Sequence variants of a minibinder against a probable molybdenum cofactor guanylyltransferase

The target was a probable molybdenum cofactor guanylyltransferase from Clostridium.

Target sequence: MEISALVLVGGKSRRMNGNNKAFLKFENKSFIEKITDQLTEFHNIYISVDDKEKYKNLNFVLLEDICKDIGPMGGIYSALKAIDEKYIFVTACDMPKITKEFAQFICNSITEDIQCVVTQDEEGRIYPLAGVYSKDIIYIIEEMIKQKDYKLLNLIKRAKSKIISLSDTKFNKNILDNINNLEQYDKLEIKK

Starting minibinder sequence: SVKHNPRLRKARIRELQRIIRELQRIQRRDGGLSPADQAEYDRARDEAVELLNYNVIYGGQDQ

All structures, and the effect of every swap on binding, were inferred from computational predictions and were not measured.

1. R45E, in the second helix of the starting design, was expected to reduce affinity. Binder R45 had hydrogen-bonded to the backbone of target K56 and L58 while lying against F60 and V61 in the same loop. With glutamate, the binder could not be placed on the target with confidence. Glutamate is shorter and cannot donate hydrogen bonds to backbone carbonyls, which probably made it a poor partner for this loop. The starting design remained the current lead.

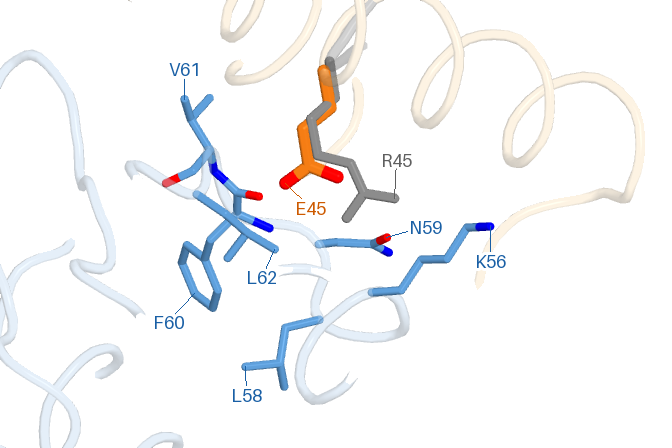
R45E laid onto the earlier design's pose, with the old side chain in gray, the new one in orange and target residues, including K56, L58, F60 and V61, in blue. Each close-up shows one of several predicted models, with close polar atoms joined by dashes; the discussion ignores those that don't recur across predictions.

2. With R21I, in the first helix, predicted affinity fell. The arginine had rested against target H43 and hydrogen-bonded to target N44, whereas the isoleucine design had no reliable binding mode. A branched hydrocarbon side chain offers no hydrogen bond and has less reach, and either shortcoming may have mattered at this polar patch.

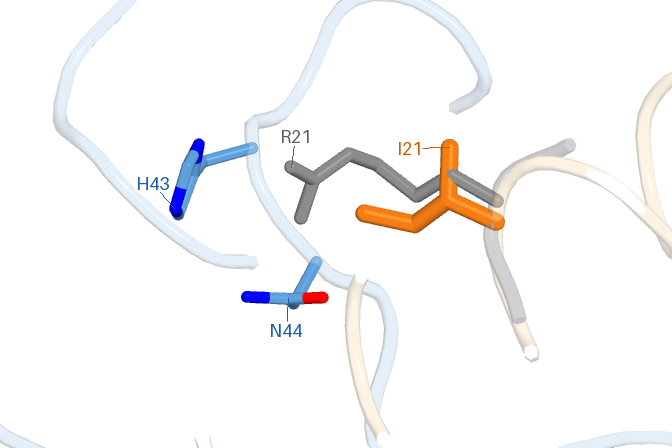
R21I beside target H43 and N44.

3. The L52R design was predicted to bind worse than the current lead. L52, in the binder's second helix, had made nonpolar contact with target L63 and A82. The variant gave no dependable complex to inspect, but a charged group would presumably be costly to bury between those side chains.

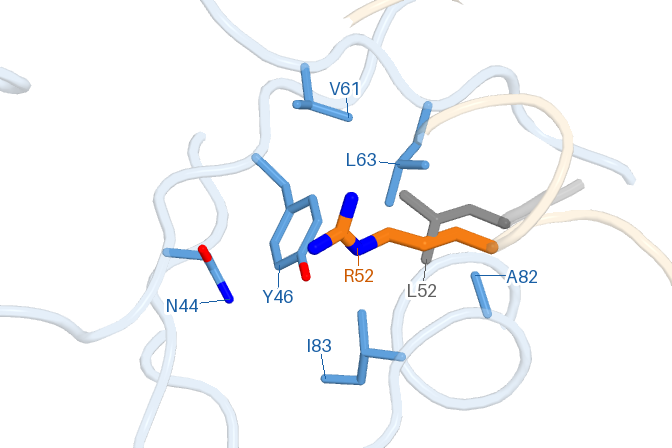
L52R superposed on the earlier design's pose, near target Y46, L63, A82 and I83.

4. L52W also lowered predicted affinity. Tryptophan kept the position hydrophobic, yet the leucine's packing against target L63 and A82 gave way to an uncertain placement of the binder. Hydrophobicity alone therefore seemed insufficient, perhaps because the broad, rigid indole did not fit the space that leucine had occupied.

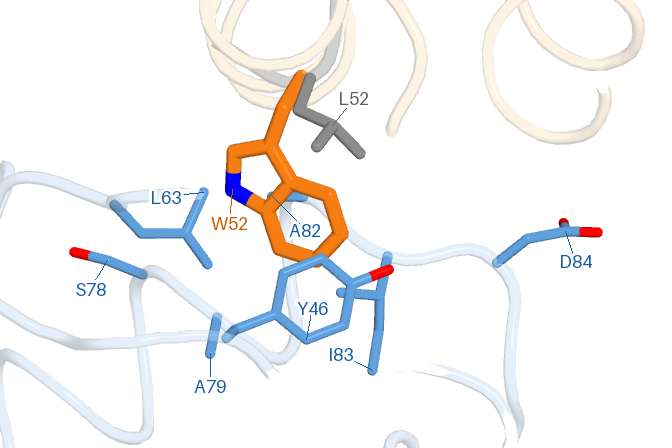
L52W laid onto the earlier design's pose, among target Y46, L63, S78, A82 and I83.

5. The modelled interface deteriorated with L52Q. Glutamine is much closer to leucine in size, but would present a polar amide to target L63 and A82, and no convincing bound arrangement emerged. Together, the swaps at binder position 52 suggested that this site called for both moderate size and nonpolar character.

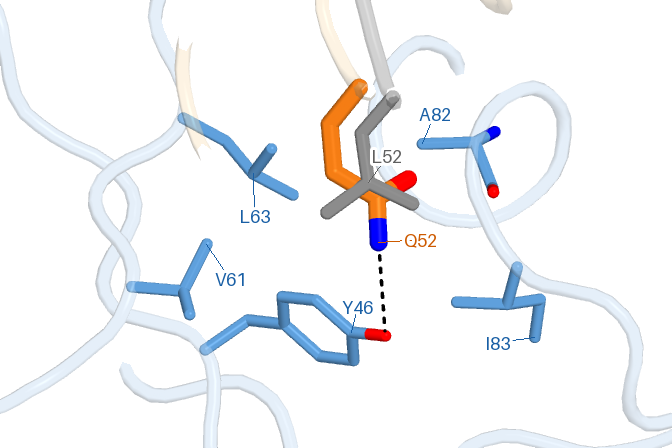
L52Q with target Y46, V61, L63, A82 and I83.

6. R21Q+L52Y, which altered both helices, was expected to reduce affinity. Glutamine shortened the side chain that had reached target H43 and N44, and tyrosine introduced a bulky ring where leucine had met target L63 and A82. The binder's position was poorly defined. The result agreed with the earlier swaps at both sites, but could not be assigned to either one.

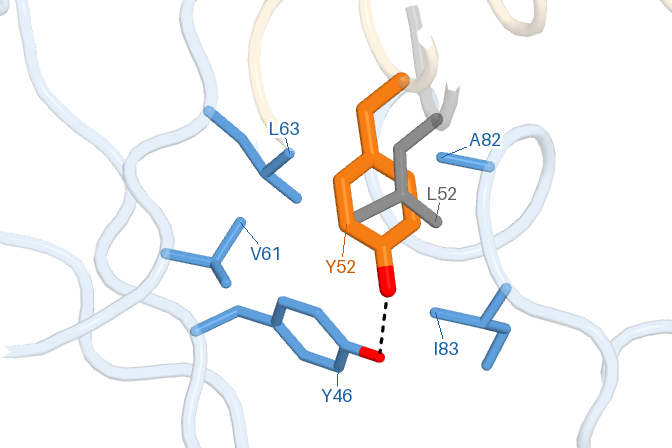
The L52Y swap near target Y46, L63 and A82.

7. Predicted affinity fell with Y41T, in the second helix. The tyrosine had lain against target N59 and hydrogen-bonded to the backbone of N59 and F60, while the threonine design yielded no trustworthy complex. Threonine retains a hydroxyl but lacks the length and flat surface of the ring, so it may have been unable to cover this stretch of the target loop.

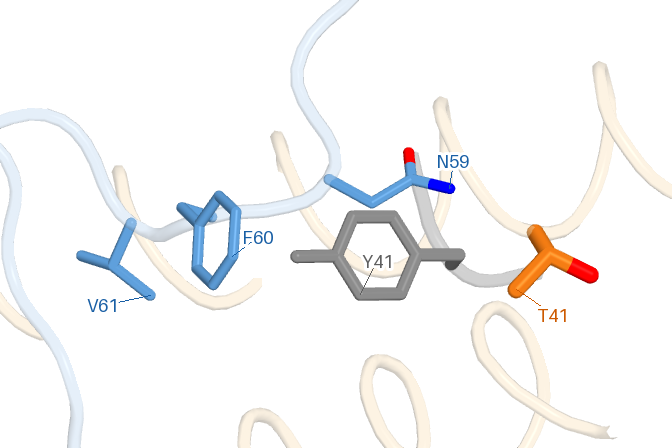
Y41T placed on the earlier design's pose, next to target N59, F60 and V61.

8. K10Y, in the first helix, left predicted affinity essentially unchanged. Lysine had both packed against target D84 and formed a salt bridge with it, and tyrosine preserved only the packing. Elsewhere, binder V56 exchanged its packing against target K81 for a backbone hydrogen bond to that residue. The salt bridge thus appeared dispensable in this setting, possibly because binder R14 also paired with target D84. The swap was not carried forward.

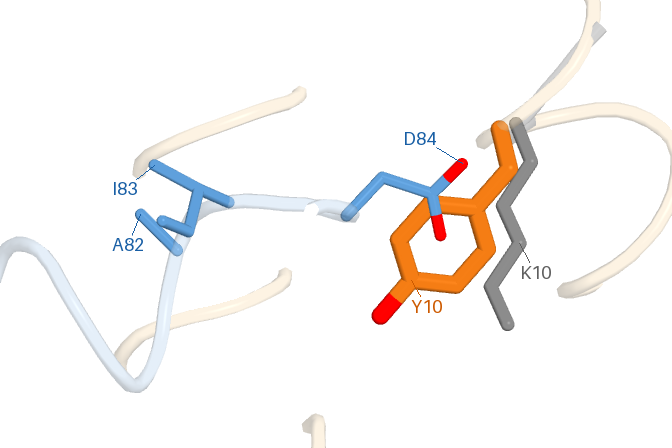
K10Y alongside target A82, I83 and D84.

9. The design carrying Q17A+Q38V was predicted to bind worse. Q17 in the binder's first helix had hydrogen-bonded to the target strand residues N44 and Y46, and Q38 in its second helix to target N59. Neither new side chain can form such bonds, and both are shorter. With no settled binding mode and both swaps made together, it was unclear which was responsible, or whether polarity or size mattered more.

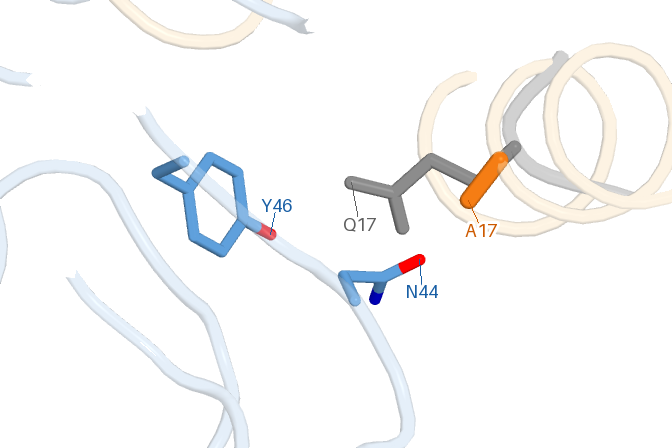
Q17A overlaid on the earlier design's pose, with target N44 and Y46.

10. With R21S, the modelled interface deteriorated. Serine can form hydrogen bonds, but was probably too short to replace the arginine's contacts with target H43 and N44, and the docking became uncertain. Isoleucine had also fared worse at this position, which pointed to a need for length and a polar tip together.

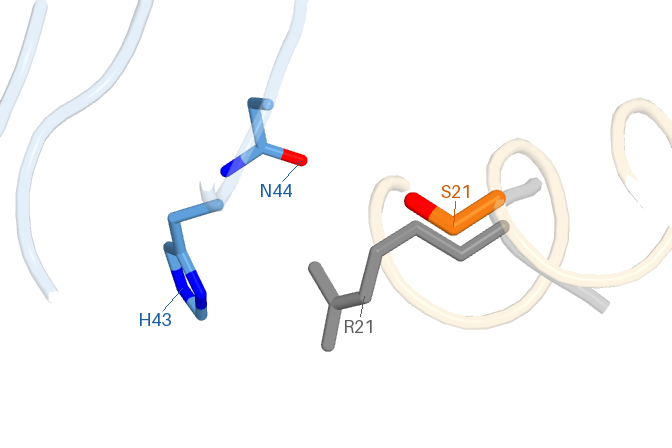
R21S near target H43 and N44.

11. I20F, in the first helix, was expected to reduce affinity. The isoleucine had only grazed target V61, and the larger phenylalanine left the binder without a reliable placement. So slight a contact did not explain the loss, although the ring may have crowded the interface or the binder's own helices. The starting design was still the current lead.

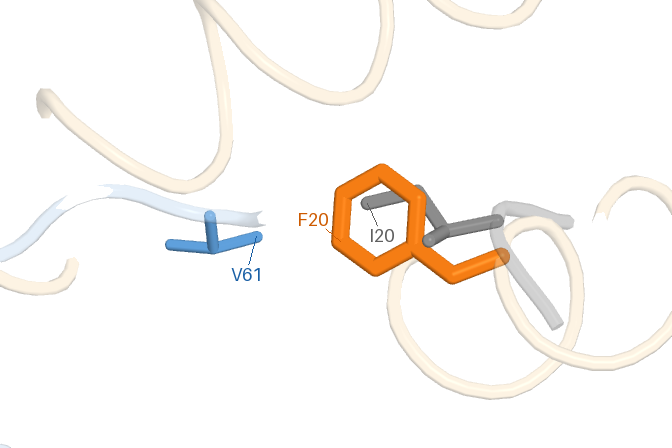
I20F next to target V61.

12. With V56A, in the second helix, predicted affinity rose sharply. Alanine packed against target I66, K81 and A82, just as valine had, and binder R45 gained a hydrogen bond to the backbone of target F60. These modest differences did not fully account for so large an effect. Alanine is smaller and favors helices more than β-branched valine does, so it may have steadied the helix or let it sit more snugly on the target. This design became the current lead.

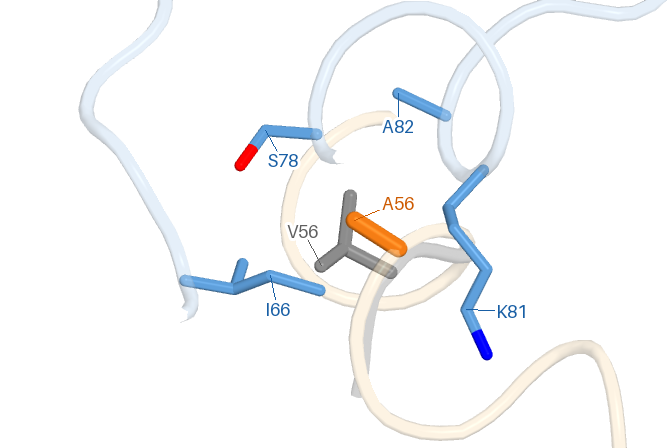
V56A among target I66, S78, K81 and A82.

13. Adding R28E+V49W gave a design predicted to bind far worse than the current lead. R28, in the binder's first helix, had leaned on target T40, while V49, in the second, had made only marginal contact with target V61 and L62. No credible complex was obtained. The charge reversal, the bulk of tryptophan beside the target loop, or both could have been responsible, and neither swap was kept.

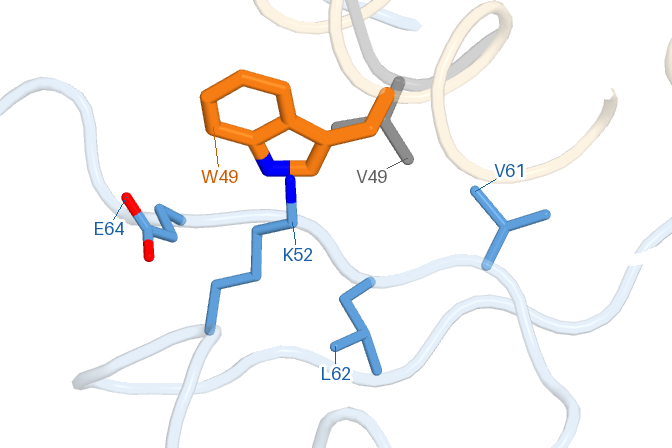
The V49W swap with target K52, V61, L62 and E64.

14. R45Q caused a steep fall in predicted affinity. In the current lead, the arginine hydrogen-bonded to the backbone of target K56, L58 and F60 and lay against V61. With glutamine, the binding mode was unresolved. Because a neutral replacement was unfavorable too, negative charge alone seemed unlikely to explain the earlier R45E result. More plausibly, this loop needed the reach of arginine and the spread of hydrogen-bond donors on its guanidinium group.

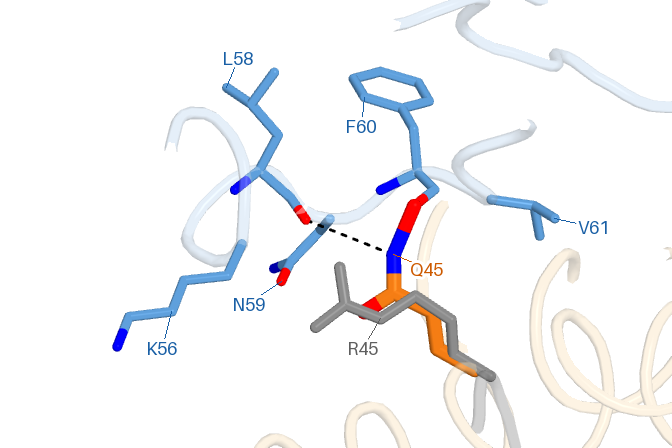
R45Q beside target K56, L58, N59, F60 and V61.

15. Q17L+I57R was expected to enhance affinity. In the first helix, leucine gave up the glutamine's hydrogen bonds to target N44 and Y46 and packed against both residues. In the second, arginine kept the isoleucine's contact with target I66 and added a salt bridge to target E64 and a hydrogen bond to the backbone of D65. Binder R45 also gained packing against target F60, as did binder V49 against target V61 and L62. In exchange, binder Q24 and R45 lost hydrogen bonds to the target backbone at N59 and K56, respectively, and binder Q27 no longer packed against N59. Nonpolar contact with the strand and charge pairing with the acidic loop were both plausible benefits, but neither swap was tested alone. Both were carried forward in the current lead.

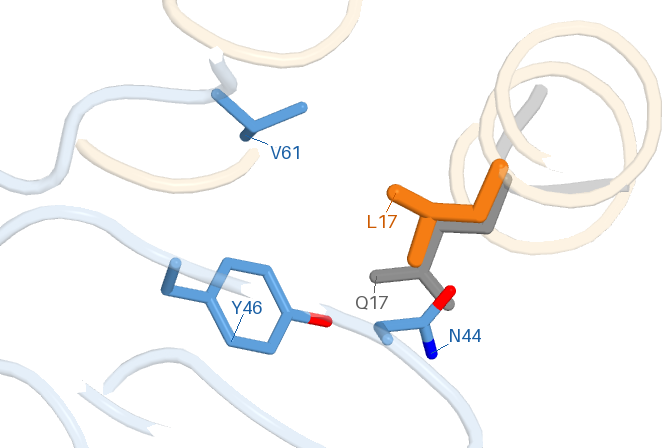
The Q17L swap near target N44, Y46 and V61.

16. The modelled interface improved with Y41F. Removing the hydroxyl eliminated a hydrogen bond to the backbone of target N59, but the ring now lay against target F60 as well as N59. Binder Q24 regained its bond to the N59 backbone, and binder K10 picked up packing and a salt bridge with target D84. Packing was lost between binder L17, R45 and V49 and target Y46, F60 and V61, respectively. Read alongside Y41T, the result suggested that the ring was the useful part of the tyrosine, with Q24 perhaps satisfying the backbone in place of the hydroxyl. This design took over as the current lead.

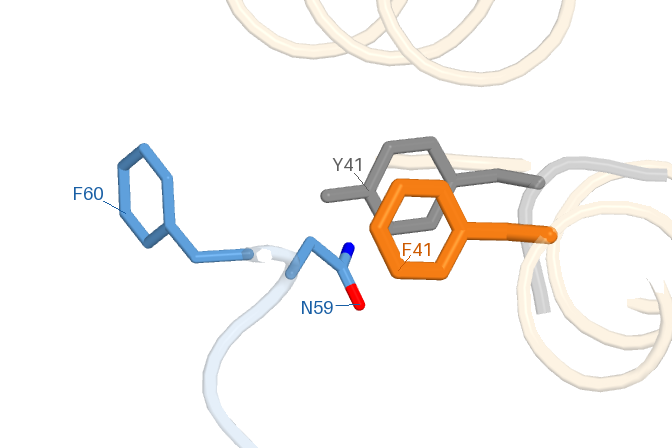
Y41F alongside target N59 and F60.

17. Predicted affinity fell with L17F. Leucine had packed against target N44 in the current lead, and phenylalanine extended that contact to target Y46 and V61, while the salt bridge between binder K10 and target D84 disappeared. The contacts did not readily explain the outcome, since K10Y had lost the same bridge without evident cost. The rigid ring may have fitted the strand less comfortably, and leucine was retained.

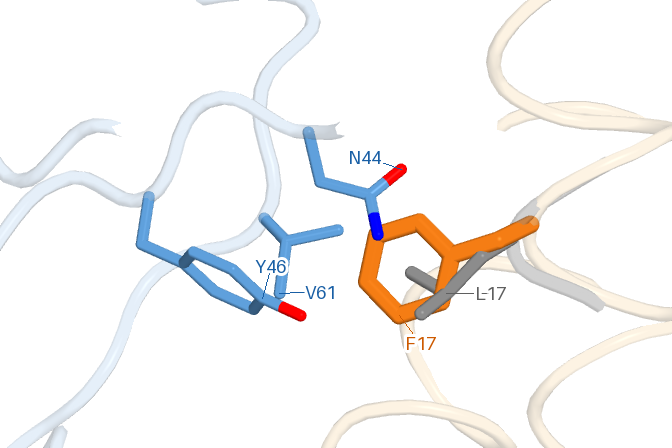
L17F with target N44, Y46 and V61.

18. D30N+E50A was predicted to bind about as well as the current lead. The swaps removed a negative charge from each binder helix, at positions that made no persistent contact with the target before or after. Binder R45 lost its packing against target K56, with no apparent consequence. These acidic side chains seemed to matter little to the interface, and the current lead stood.

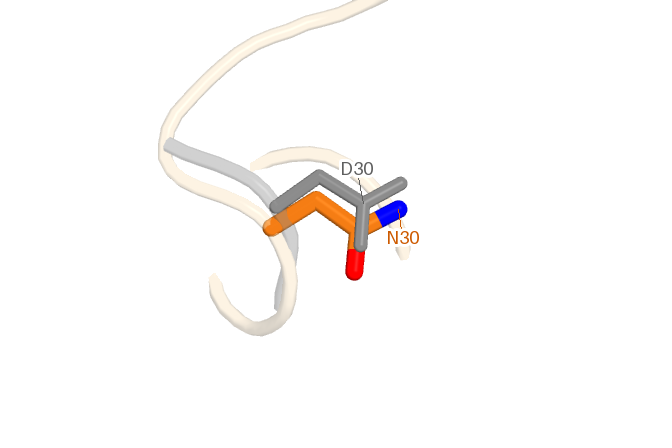
The D30N swap, with no target residue close enough to be drawn.

The best design overall was design 16, which carried Q17L+Y41F+V56A+I57R. Its interface was modelled with confidence, and it was predicted to bind far better than the starting design.

Final sequence: SVKHNPRLRKARIRELLRIIRELQRIQRRDGGLSPADQAEFDRARDEAVELLNYNARYGGQDQ

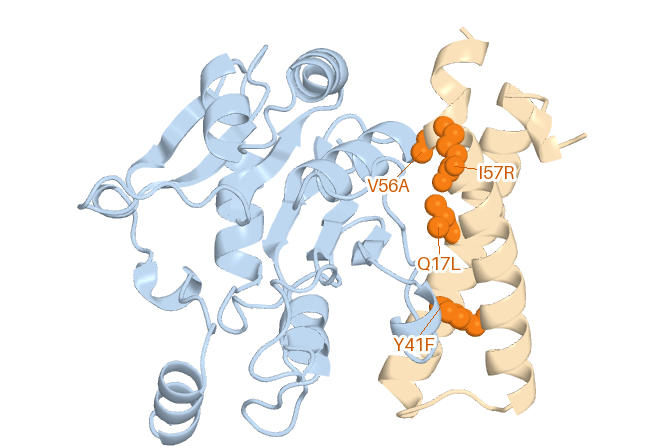
The whole final complex, with the target in pale blue, the binder in pale orange and the side chains that differ from the start as orange spheres.

Overall, the predictions favored a binder that engaged the target loop from K56 to V61 with an arginine at position 45 for the backbone and an aromatic ring at position 41, preferably phenylalanine. Binder Q24, Q27 and Q38 added hydrogen bonds to target N59, although none was varied alone. The target patch formed by L63, I66, K81 and A82 was best matched by leucine at binder position 52 and a small residue at 56, where alanine gave the largest predicted gain. On the first helix, the long, polar R21 was preferred opposite target H43 and N44. Leucine at binder position 17 and arginine at 57 were favored as a pair, though in the final complex they retained only their packing against target N44 and I66, respectively. Binder position 10 tolerated tyrosine, and positions 30 and 50 tolerated a joint loss of charge.

The predictions argued against shortening binder R21 or R45, removing the ring at position 41, placing charged, polar or bulky aromatic residues at 52, and enlarging 17 or 20 to phenylalanine. They also disfavored the combinations Q17A+Q38V and, more strongly, R28E+V49W. At the nonpolar contacts, a side chain of suitable size appeared to do more for predicted affinity than a larger one.